# Antibody Fv variants against the transcriptional regulator MntR

Target, the bacterial transcriptional regulator MntR: MAESGETYLETILVMKERRKNGLVRAVDVANELKLSKPSVSRGLGLLKDKEYIQIGLAGDIEFTAEGRKLAESIFMRHQYLTVFFRHVAKVPLDVAETDACRIEHVISEKTMNGIINFLKEKEII

Starting Fv, with each chain numbered sequentially: VH: QITLKESGPTLVKPTQTLTLTCTVSGFSLTLTSINWIRQPPGKALEWLGVINPDDNTRYNAAFMSRLTITKDNSKNQVVLTMNNMDPVDTATYYCAREGSSEVDPDRYYWGQGTLVTVSS VL: DIQMTQSPSSLSASVGDRVTITCKASQDILDLVAWYQQKPGKAPKLLIYDAKKLETGVPDRFSGSGYGTDFTFTISSLQPEDIATYFCQQLLRLPGTFGQGTKLEIK

A model of the two together, with the target as the first chain:
Amino acid sequence: MAESGETYLETILVMKERRKNGLVRAVDVANELKLSKPSVSRGLGLLKDKEYIQIGLAGDIEFTAEGRKLAESIFMRHQYLTVFFRHVAKVPLDVAETDACRIEHVISEKTMNGIINFLKEKEII
Amino acid sequence: QITLKESGPTLVKPTQTLTLTCTVSGFSLTLTSINWIRQPPGKALEWLGVINPDDNTRYNAAFMSRLTITKDNSKNQVVLTMNNMDPVDTATYYCAREGSSEVDPDRYYWGQGTLVTVSS
Amino acid sequence: DIQMTQSPSSLSASVGDRVTITCKASQDILDLVAWYQQKPGKAPKLLIYDAKKLETGVPDRFSGSGYGTDFTFTISSLQPEDIATYFCQQLLRLPGTFGQGTKLEIK
């Protein structure tokens, strides 16, 4: 899972939260994902066309309100899947995070909600 | 800079309601859970409850009948309300985020704490 | 609730000594244990998470081990600045319970 629009949105969100000034540019995304800058620029253009992001004159990436909400939901799927695999399947954290990354973009909303409800019922979250 | 700061009254009379506000900076409440923990003088830390990014709350069963945790994501504030205070509730109250998320791995941030004394 | 039983309750040691503190969980909690240092009047500071992982910026004289129910926190060579109370916490499920603490003093 390397180049989906969801991967770009999640990566931008994580980088903005990690960085003190919150500044993220296309080159930063390309370096983080180990992709070519032209490929990343094309993907960011599609996200801009869908009104999930805006790109400033300095190349700085900002979320729209809708884009931020979508990025947050994707991030939370990653987090809850990691918790499920770690606490319930009892796998090491590195395995849990890797598998969460692979699954988070393909899992159905219904299944994800079932997992979240299970975690709440078991008082894990 | 990631910060959490507790504010509210330092003296409360028995039976009164305590309201404490945790003001956060440097991270988003839509991505991070906030815990409330207290420490009676000379005693162990006691977990009180948590509010999650989706506003789901969990409370310690020993306190749940008189605890409420709410938040306002736009104001970066989490509010603890604890009813019917008693002198045994005298403690330092902390808000904290647990830092094991991918957004802020390997970092745990506690507020400085605020001492609340419950006495006549 | 999962109980965390911490021992000893207090400990005196000399600078340079190896110090060991234990926590026992009332049920299997995997490696979901954190260790904190708390100095008087201060908030707890995270030292160790996931039983053995060192928090960023924490000196490597601090370490942790264990899996399941029995956990150990070690200071390999005690320093004067390590005077504090130390706590474990389980993170398997809510409530995230704490040990009662170990007060560490320098002889």
């Amino acid at each position: 899972m390397a180049e989906s629009g969801e991967t770009y949105l999640e990566t931008i969100l994580v980088m903005k939260e990690r960085r003190k000034n919150g500044l993220v540019r296309a080159v930063d995304v390309a370096n983080e994902l180990k992709l070519s800058k032209p490929s990343v620029s094309r993907g960011l253009g599609l996200l801009k066309d869908k009104e999930y992001i805006q790109i400033g004159l300095a190349g700085d990436i900002e979320f729209t309100a809708e884009g931020r909400k979508l990025a947050e939901s994707i991030f939370m799927r990653h987090q809850y899947l990691t918790v499920f695999f770690r606490h319930v399947a009892k796998v090491p954290l590195d395995v849990a995070e890797t598998d969460a990354c692979r699954i988070e973009h393909v899992i159905s909303e219904k299944t994800m909600n079932g997992i979240i409800n299970f975690l709440k019922e078991k008082e894990i979250i | 800079q990631i910060t959490l700061k507790e504010s509210g009254p330092t003296l409360v009379k028995p039976t009164q309601t305590l309201t404490l506000t945790c003001t956060v900076s440097g991270f988003s409440l839509t991505l991070t859970s906030i815990n409330w923990i207290r420490q009676p003088p000379g005693k162990a830390l006691e977990w009180l409850g948590v509010i999650n990014p989706d506003d789901n709350t969990r409370y310690n069963a020993a306190f749940m009948s008189r605890l409420t945790i709410t938040k306002d994501n736009s104001k970066n504030q989490v509010v603890l309300t604890m009813n019917n205070m008693d002198p045994v509730d005298t403690a330092t109250y902390y808000c904290a985020r647990e830092g094991s998320s991918e957004v802020d791995p390997d970092r745990y941030y506690w507020g400085q704490g605020t001492l609340v004394t419950v006495s006549s | 609730d999962i109980q965390m039983t911490q021992s000893p309750s207090s400990l005196s040691a000399s600078v340079g000594d190896r110090v060991t503190i234990t926590c026992k969980a009332s049920q299997d909690i995997l490696d979901l244990v954190a260790w904190y240092q708390q100095k008087p009047g201060k908030a707890p500071k995270l030292l160790i998470y996931d039983a053995k992982k060192l928090e960023t910026g924490v000196p490597d004289r601090f370490s942790g081990s264990g899996y399941g129910t029995d956990f150990t926190f070690t200071i390999s060579s005690l320093q004067p600045e390590d005077i504090a109370t130390y706590f474990c916490q389980q993170l398997l499920r809510l409530p995230g319970t704490f040990g009662q603490g170990t007060k560490l003093e320098i002889k």

The structures and binding effects described here are all computed predictions, with no measurements behind them.

1. Heavy-chain L31I + light-chain L94V gives weaker predicted binding, so the starting Fv remains the working design. Heavy-chain L31 nestles among target L13, E17, E72 and F75, while light-chain L94 rests against target I125 and shares a backbone hydrogen bond with E123. The variant cannot be placed reliably. Both replacements are hydrophobic but β-branched, which suggests a problem of shape at one or both sites.

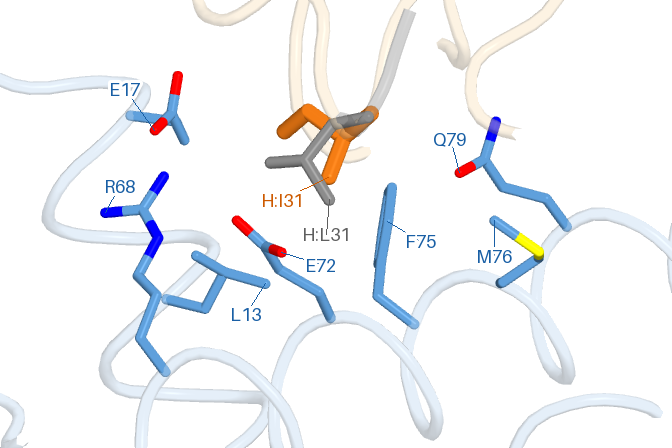
Heavy-chain L31I, with the old side chain in gray, the new one in orange, and target L13, E17, R68, E72, F75, M76 and Q79 in blue. These views use one predicted model apiece and draw its polar contacts as dashes; the text goes by what most predictions agree on, which may be fewer bonds.

2. With heavy-chain R58Y + light-chain K53V, predicted affinity is much lower. Heavy-chain R58, in CDR-H2, hydrogen-bonds to the target backbone at K120 and I125, whereas light-chain K53 only grazes target L93. No dependable complex emerges for the variant. Losing the arginine's hydrogen bonds seems the likelier cause, though this round does not separate the substitutions.

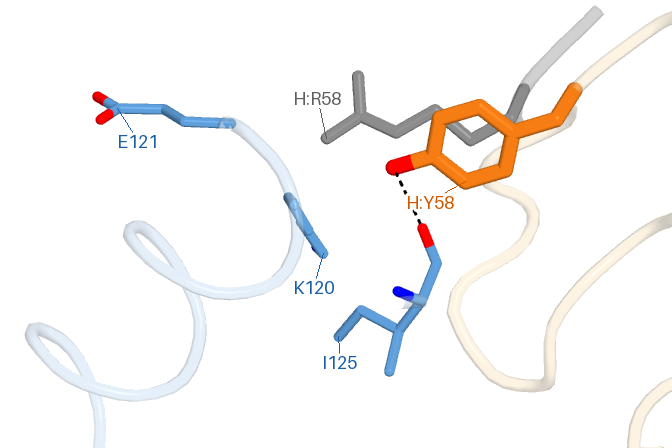
Heavy-chain R58Y beside target K120, E121 and I125.

3. Heavy-chain V103D is expected to reduce affinity. This CDR-H3 valine lies against target E17 and F75. The variant's placement is uncertain, but an aspartate in the same spot would put a negative charge between a glutamate and an aromatic ring, probably incurring both repulsion and a desolvation cost.

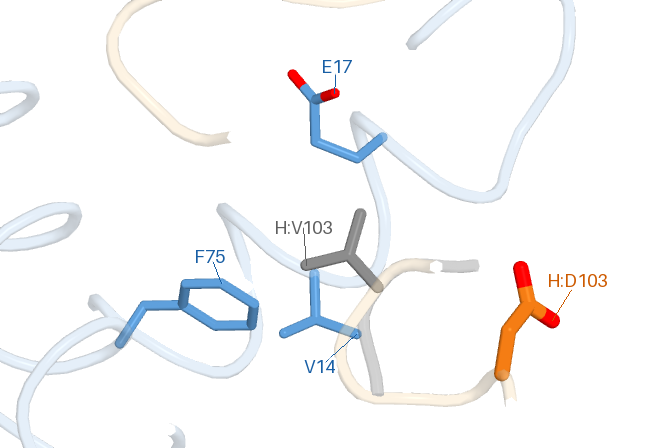
Heavy-chain V103D laid onto the earlier design's pose, with target V14, E17 and F75.

4. Heavy-chain S28D+N56E is expected to be a much weaker binder. Heavy-chain S28 hydrogen-bonds to target E17 and R68, and heavy-chain N56 leans on target K120. There is no trustworthy model of the new contacts. An acid beside E17 looks more troublesome than one beside K120, but either substitution could contribute.

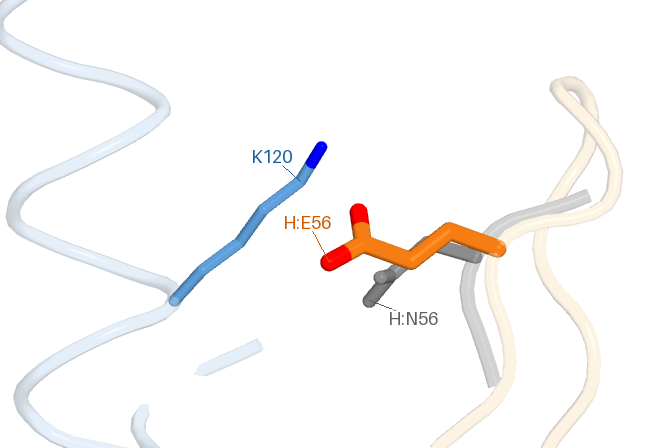
Heavy-chain N56E superimposed on the earlier design's pose, with target K120.

5. Heavy-chain L31D + light-chain D31N leaves predicted affinity about the same, and the pair is not kept. The Fv, however, adopts a different pose. The new heavy-chain aspartate has no lasting target contact, giving up the leucine's site around target L13 and F75. Light-chain position 31 trades a salt bridge with target R86 for a hydrogen bond to the backbone of target I124. The tie therefore says little about what the original pose tolerates.

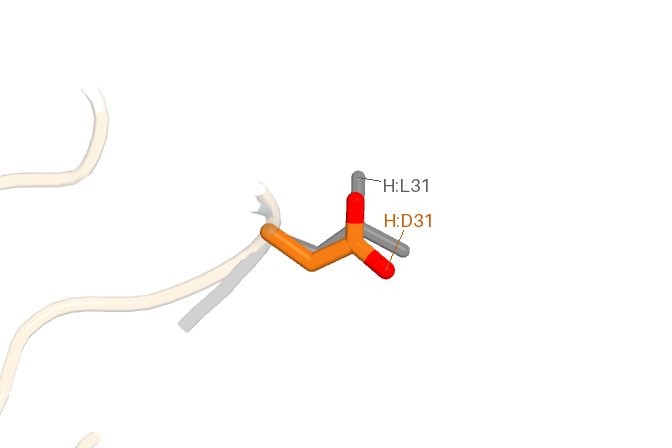
Heavy-chain L31D, with the old binder laid onto the new pose and no target residue close enough to draw.

6. Light-chain R93I+L94F is expected to enhance affinity, and this variant becomes the working design. In CDR-L3, R93 only brushes target K122, E123 and I124, whereas I93 settles against E123. Light-chain F94 keeps the backbone hydrogen bond to target E123 and the contact with I125, and also reaches I124. Fuller nonpolar coverage of the target's C-terminal loop plausibly explains the gain, although neither substitution can be credited alone.

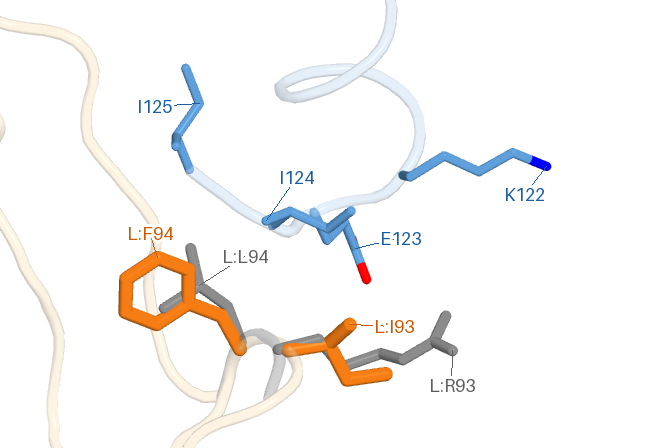
Light-chain R93I+L94F with target K122, E123, I124 and I125.

7. Predicted binding is stronger with light-chain K52N, which joins R93I+L94F in the working design. Neither lysine nor asparagine at this CDR-L2 position makes a persistent contact with the target. The substitution removes a positive charge, but the contacts do not explain the improvement.

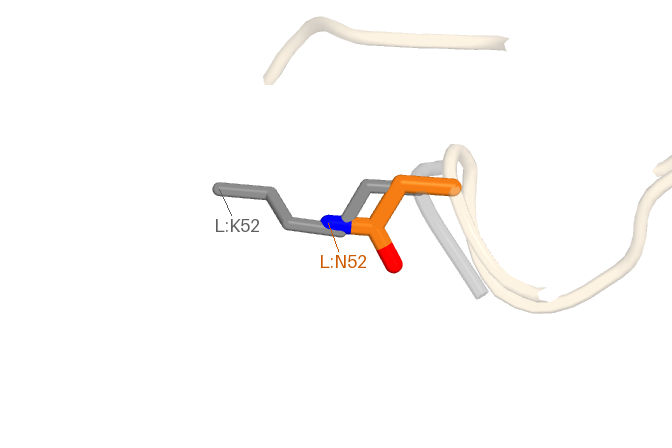
Light-chain K52N, with no target residue near enough to be drawn.

8. Light-chain D50G lowers predicted affinity and is set aside. The CDR-L2 aspartate forms a salt bridge with target R86, which glycine scarcely reaches. Heavy-chain D106 picks up a salt bridge to R86 and light-chain L32 gains contact with it, but CDR-H3 loses other interactions: the hydrogen bonds from heavy-chain S100 and S101 to target Q79 and E97, and the contact of heavy-chain V103 with target E17. The aspartate may thus help keep the neighboring loop seated.

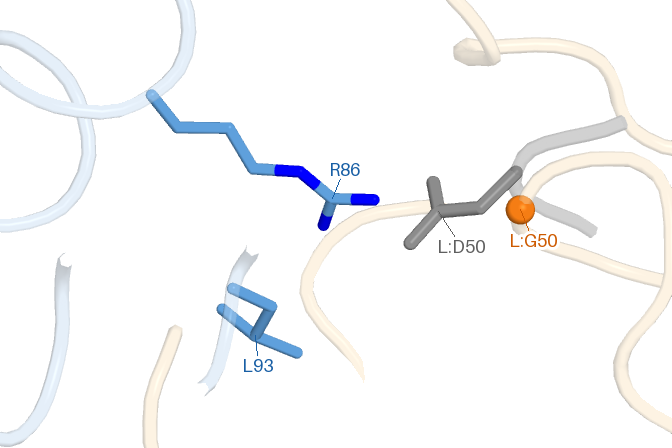
Light-chain D50G near target R86 and L93.

9. For heavy-chain S28D alone, predicted binding is far weaker. In the working design, this CDR-H1 serine hydrogen-bonds to target E17, K20 and R68, with a further bond from its backbone to E17. The variant has no well-defined pose. Despite the two basic neighbors, aspartate probably suffers because it cannot donate a hydrogen bond as the hydroxyl does and would repel E17. This substitution could also account for the loss in round 4.

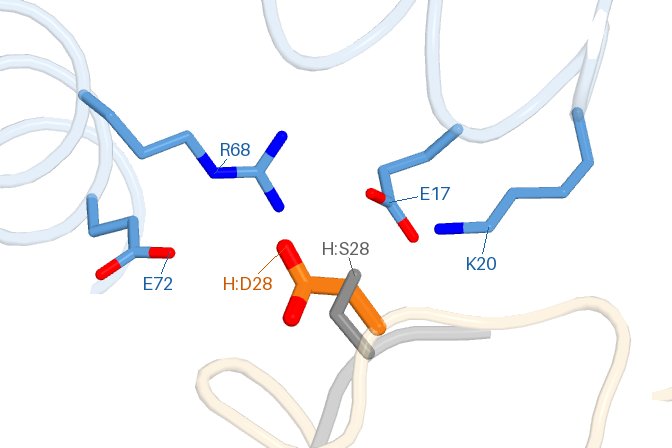
Heavy-chain S28D laid onto the earlier design's pose, among target E17, K20, R68 and E72.

10. Heavy-chain T30P is expected to reduce affinity sharply. Threonine hydrogen-bonds to target E72, while proline makes only glancing contact. The hydrogen bond from heavy-chain S28 to target E17 also disappears, as does a salt bridge between heavy-chain R58 and target E123. Proline lacks both a hydroxyl and a backbone NH, and its ring may distort CDR-H1 enough to affect distant contacts.

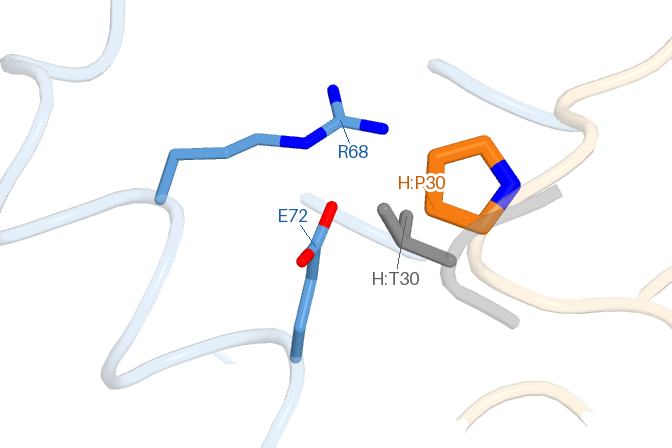
Heavy-chain T30P next to target R68 and E72.

11. Predicted binding is essentially unchanged by heavy-chain V103I, so the working design keeps valine. Valine contacts target V14, E17 and F75. Isoleucine retains the last two, and heavy-chain E102 takes up contact with V14. Taken with round 3, this suggests that the site prefers a nonpolar side chain but gains nothing from the extra carbon.

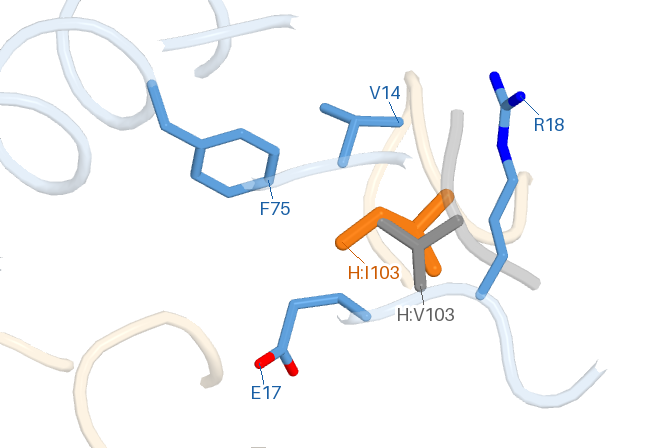
Heavy-chain V103I with target V14, E17, R18 and F75.

12. Heavy-chain R58E makes predicted affinity far lower. In the working design, the arginine hydrogen-bonds to the target backbone at K120 and I125, lies along E123 and I125, and forms the salt bridge with E123. The variant cannot be positioned with confidence. Glutamate would remove the hydrogen-bond donors and face E123 with a like charge, which probably explains the loss.

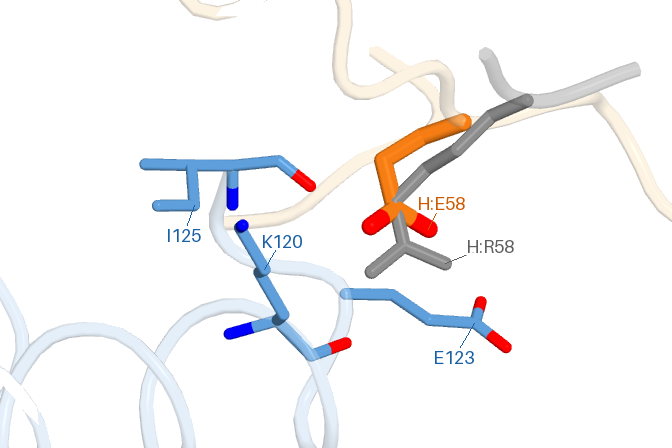
Heavy-chain R58E beside target K120, E123 and I125.

13. The heavy-chain L31V variant is expected to be a far weaker binder. Leucine spans target L13, E17, E72 and F75, and no convincing arrangement is found with valine. The shorter, β-branched side chain may be unable to fill this helical surface. As round 1 hints, hydrophobicity alone does not seem sufficient here.

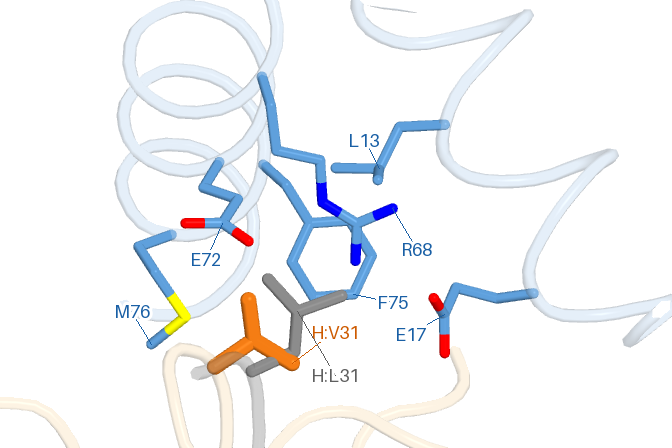
Heavy-chain L31V overlaid on the earlier design's pose, with target L13, E17, R68, E72, F75 and M76.

14. Combining heavy-chain R58Y + light-chain I93K gives much weaker predicted binding. Both original residues contact target E123, and the arginine also bonds to the target backbone. The new contacts are unresolved. Tyrosine cannot reproduce the guanidinium's charge or its multiple donors, and it appears in the large loss of round 2 as well. That makes it a reasonable suspect, although neither round isolates it.

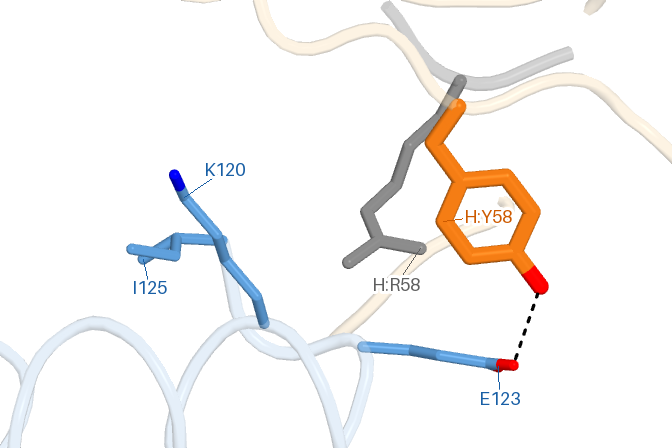
Heavy-chain R58Y with target K120, E123 and I125.

15. On its own, heavy-chain L31D is expected to reduce affinity greatly. The variant finds no reliable pose, presumably because a carboxylate suits neither the nonpolar target L13 and F75 nor the acidic E17 and E72 that surround the leucine. The tie in round 5 involves a different light chain and another pose, in which the aspartate makes no sustained contact.

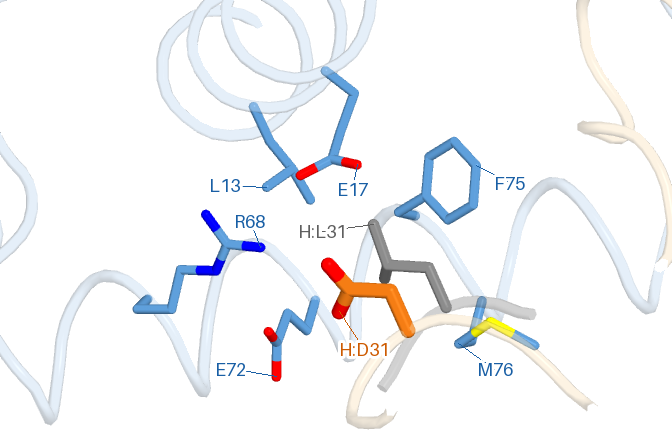
Heavy-chain L31D laid onto the earlier design's pose, with target L13, E17, R68, E72, F75 and M76.

16. Predicted affinity is lower with heavy-chain R58V. Valine still touches target E123, and light-chain F94 gains contact with that residue, but the salt bridge, the hydrogen bonds to the target backbone and this position's contact with I125 are gone. The penalty is smaller than with glutamate, perhaps because a small neutral residue forfeits these interactions without adding repulsion.

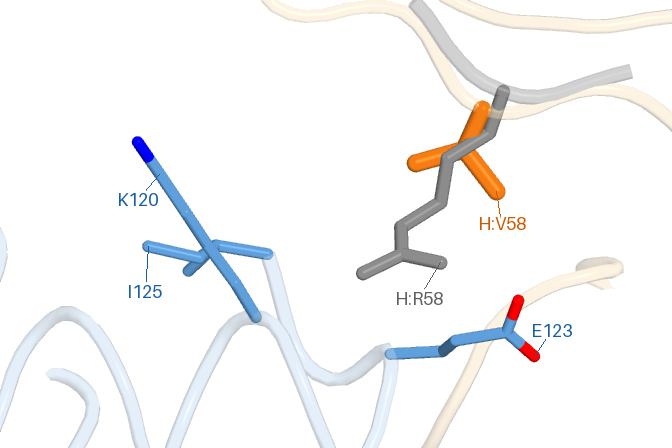
Heavy-chain R58V near target K120, E123 and I125.

17. With light-chain D31N alone, predicted binding is much weaker, and the working design stands. This CDR-L1 aspartate forms a salt bridge with target R86, and the variant's binding mode is uncertain. Because asparagine is nearly the same size, charge is probably what matters in this pose. The different pose of round 5 may be why the substitution is tolerated there.

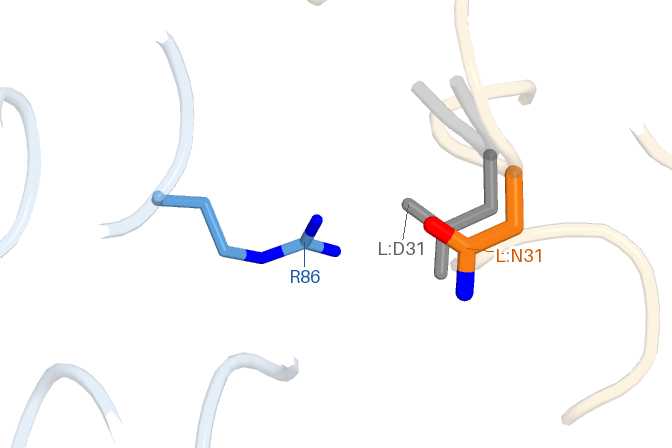
Light-chain D31N superimposed on the earlier design's pose, with target R86.

The best design in the series is the one from round 7, carrying light-chain K52N+R93I+L94F with an unchanged heavy chain. Its predicted binding is much stronger than that of the starting Fv, and its interface is modelled with moderate confidence.

Final design: VH: QITLKESGPTLVKPTQTLTLTCTVSGFSLTLTSINWIRQPPGKALEWLGVINPDDNTRYNAAFMSRLTITKDNSKNQVVLTMNNMDPVDTATYYCAREGSSEVDPDRYYWGQGTLVTVSS VL: DIQMTQSPSSLSASVGDRVTITCKASQDILDLVAWYQQKPGKAPKLLIYDANKLETGVPDRFSGSGYGTDFTFTISSLQPEDIATYFCQQLLIFPGTFGQGTKLEIK

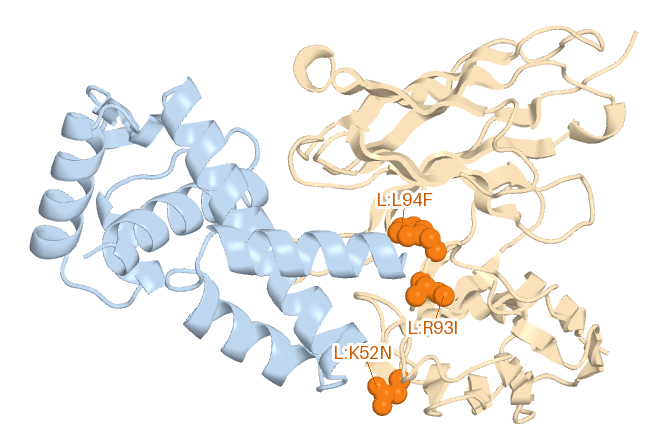
The whole final complex, with the target in pale blue, the binder in pale orange and the side chains that differ from the start as orange spheres.

Against the helical surface of MntR, the predictions favor closely fitted nonpolar side chains flanked by small hydrogen-bond donors. That means leucine at heavy-chain 31 and valine or isoleucine at heavy-chain 103, both meeting target E17 and F75, with heavy-chain S28 and T30 offering hydroxyls to target E17 and E72.

At the target's C-terminal loop, they favor arginine at heavy-chain 58, which engages both the backbone and E123, together with the hydrophobic light-chain pair I93 and F94. Target R86 is best matched by acids at both light-chain 31 and 50. Asparagine is preferred to lysine at light-chain 52, for no reason evident in the contacts.

In this pose, the predictions argue against acids at heavy-chain 28, 31, 58 and 103, all of which face target glutamates. They also disfavor proline at heavy-chain 30, shortening heavy-chain L31, replacing heavy-chain R58, and giving up either light-chain salt bridge to target R86.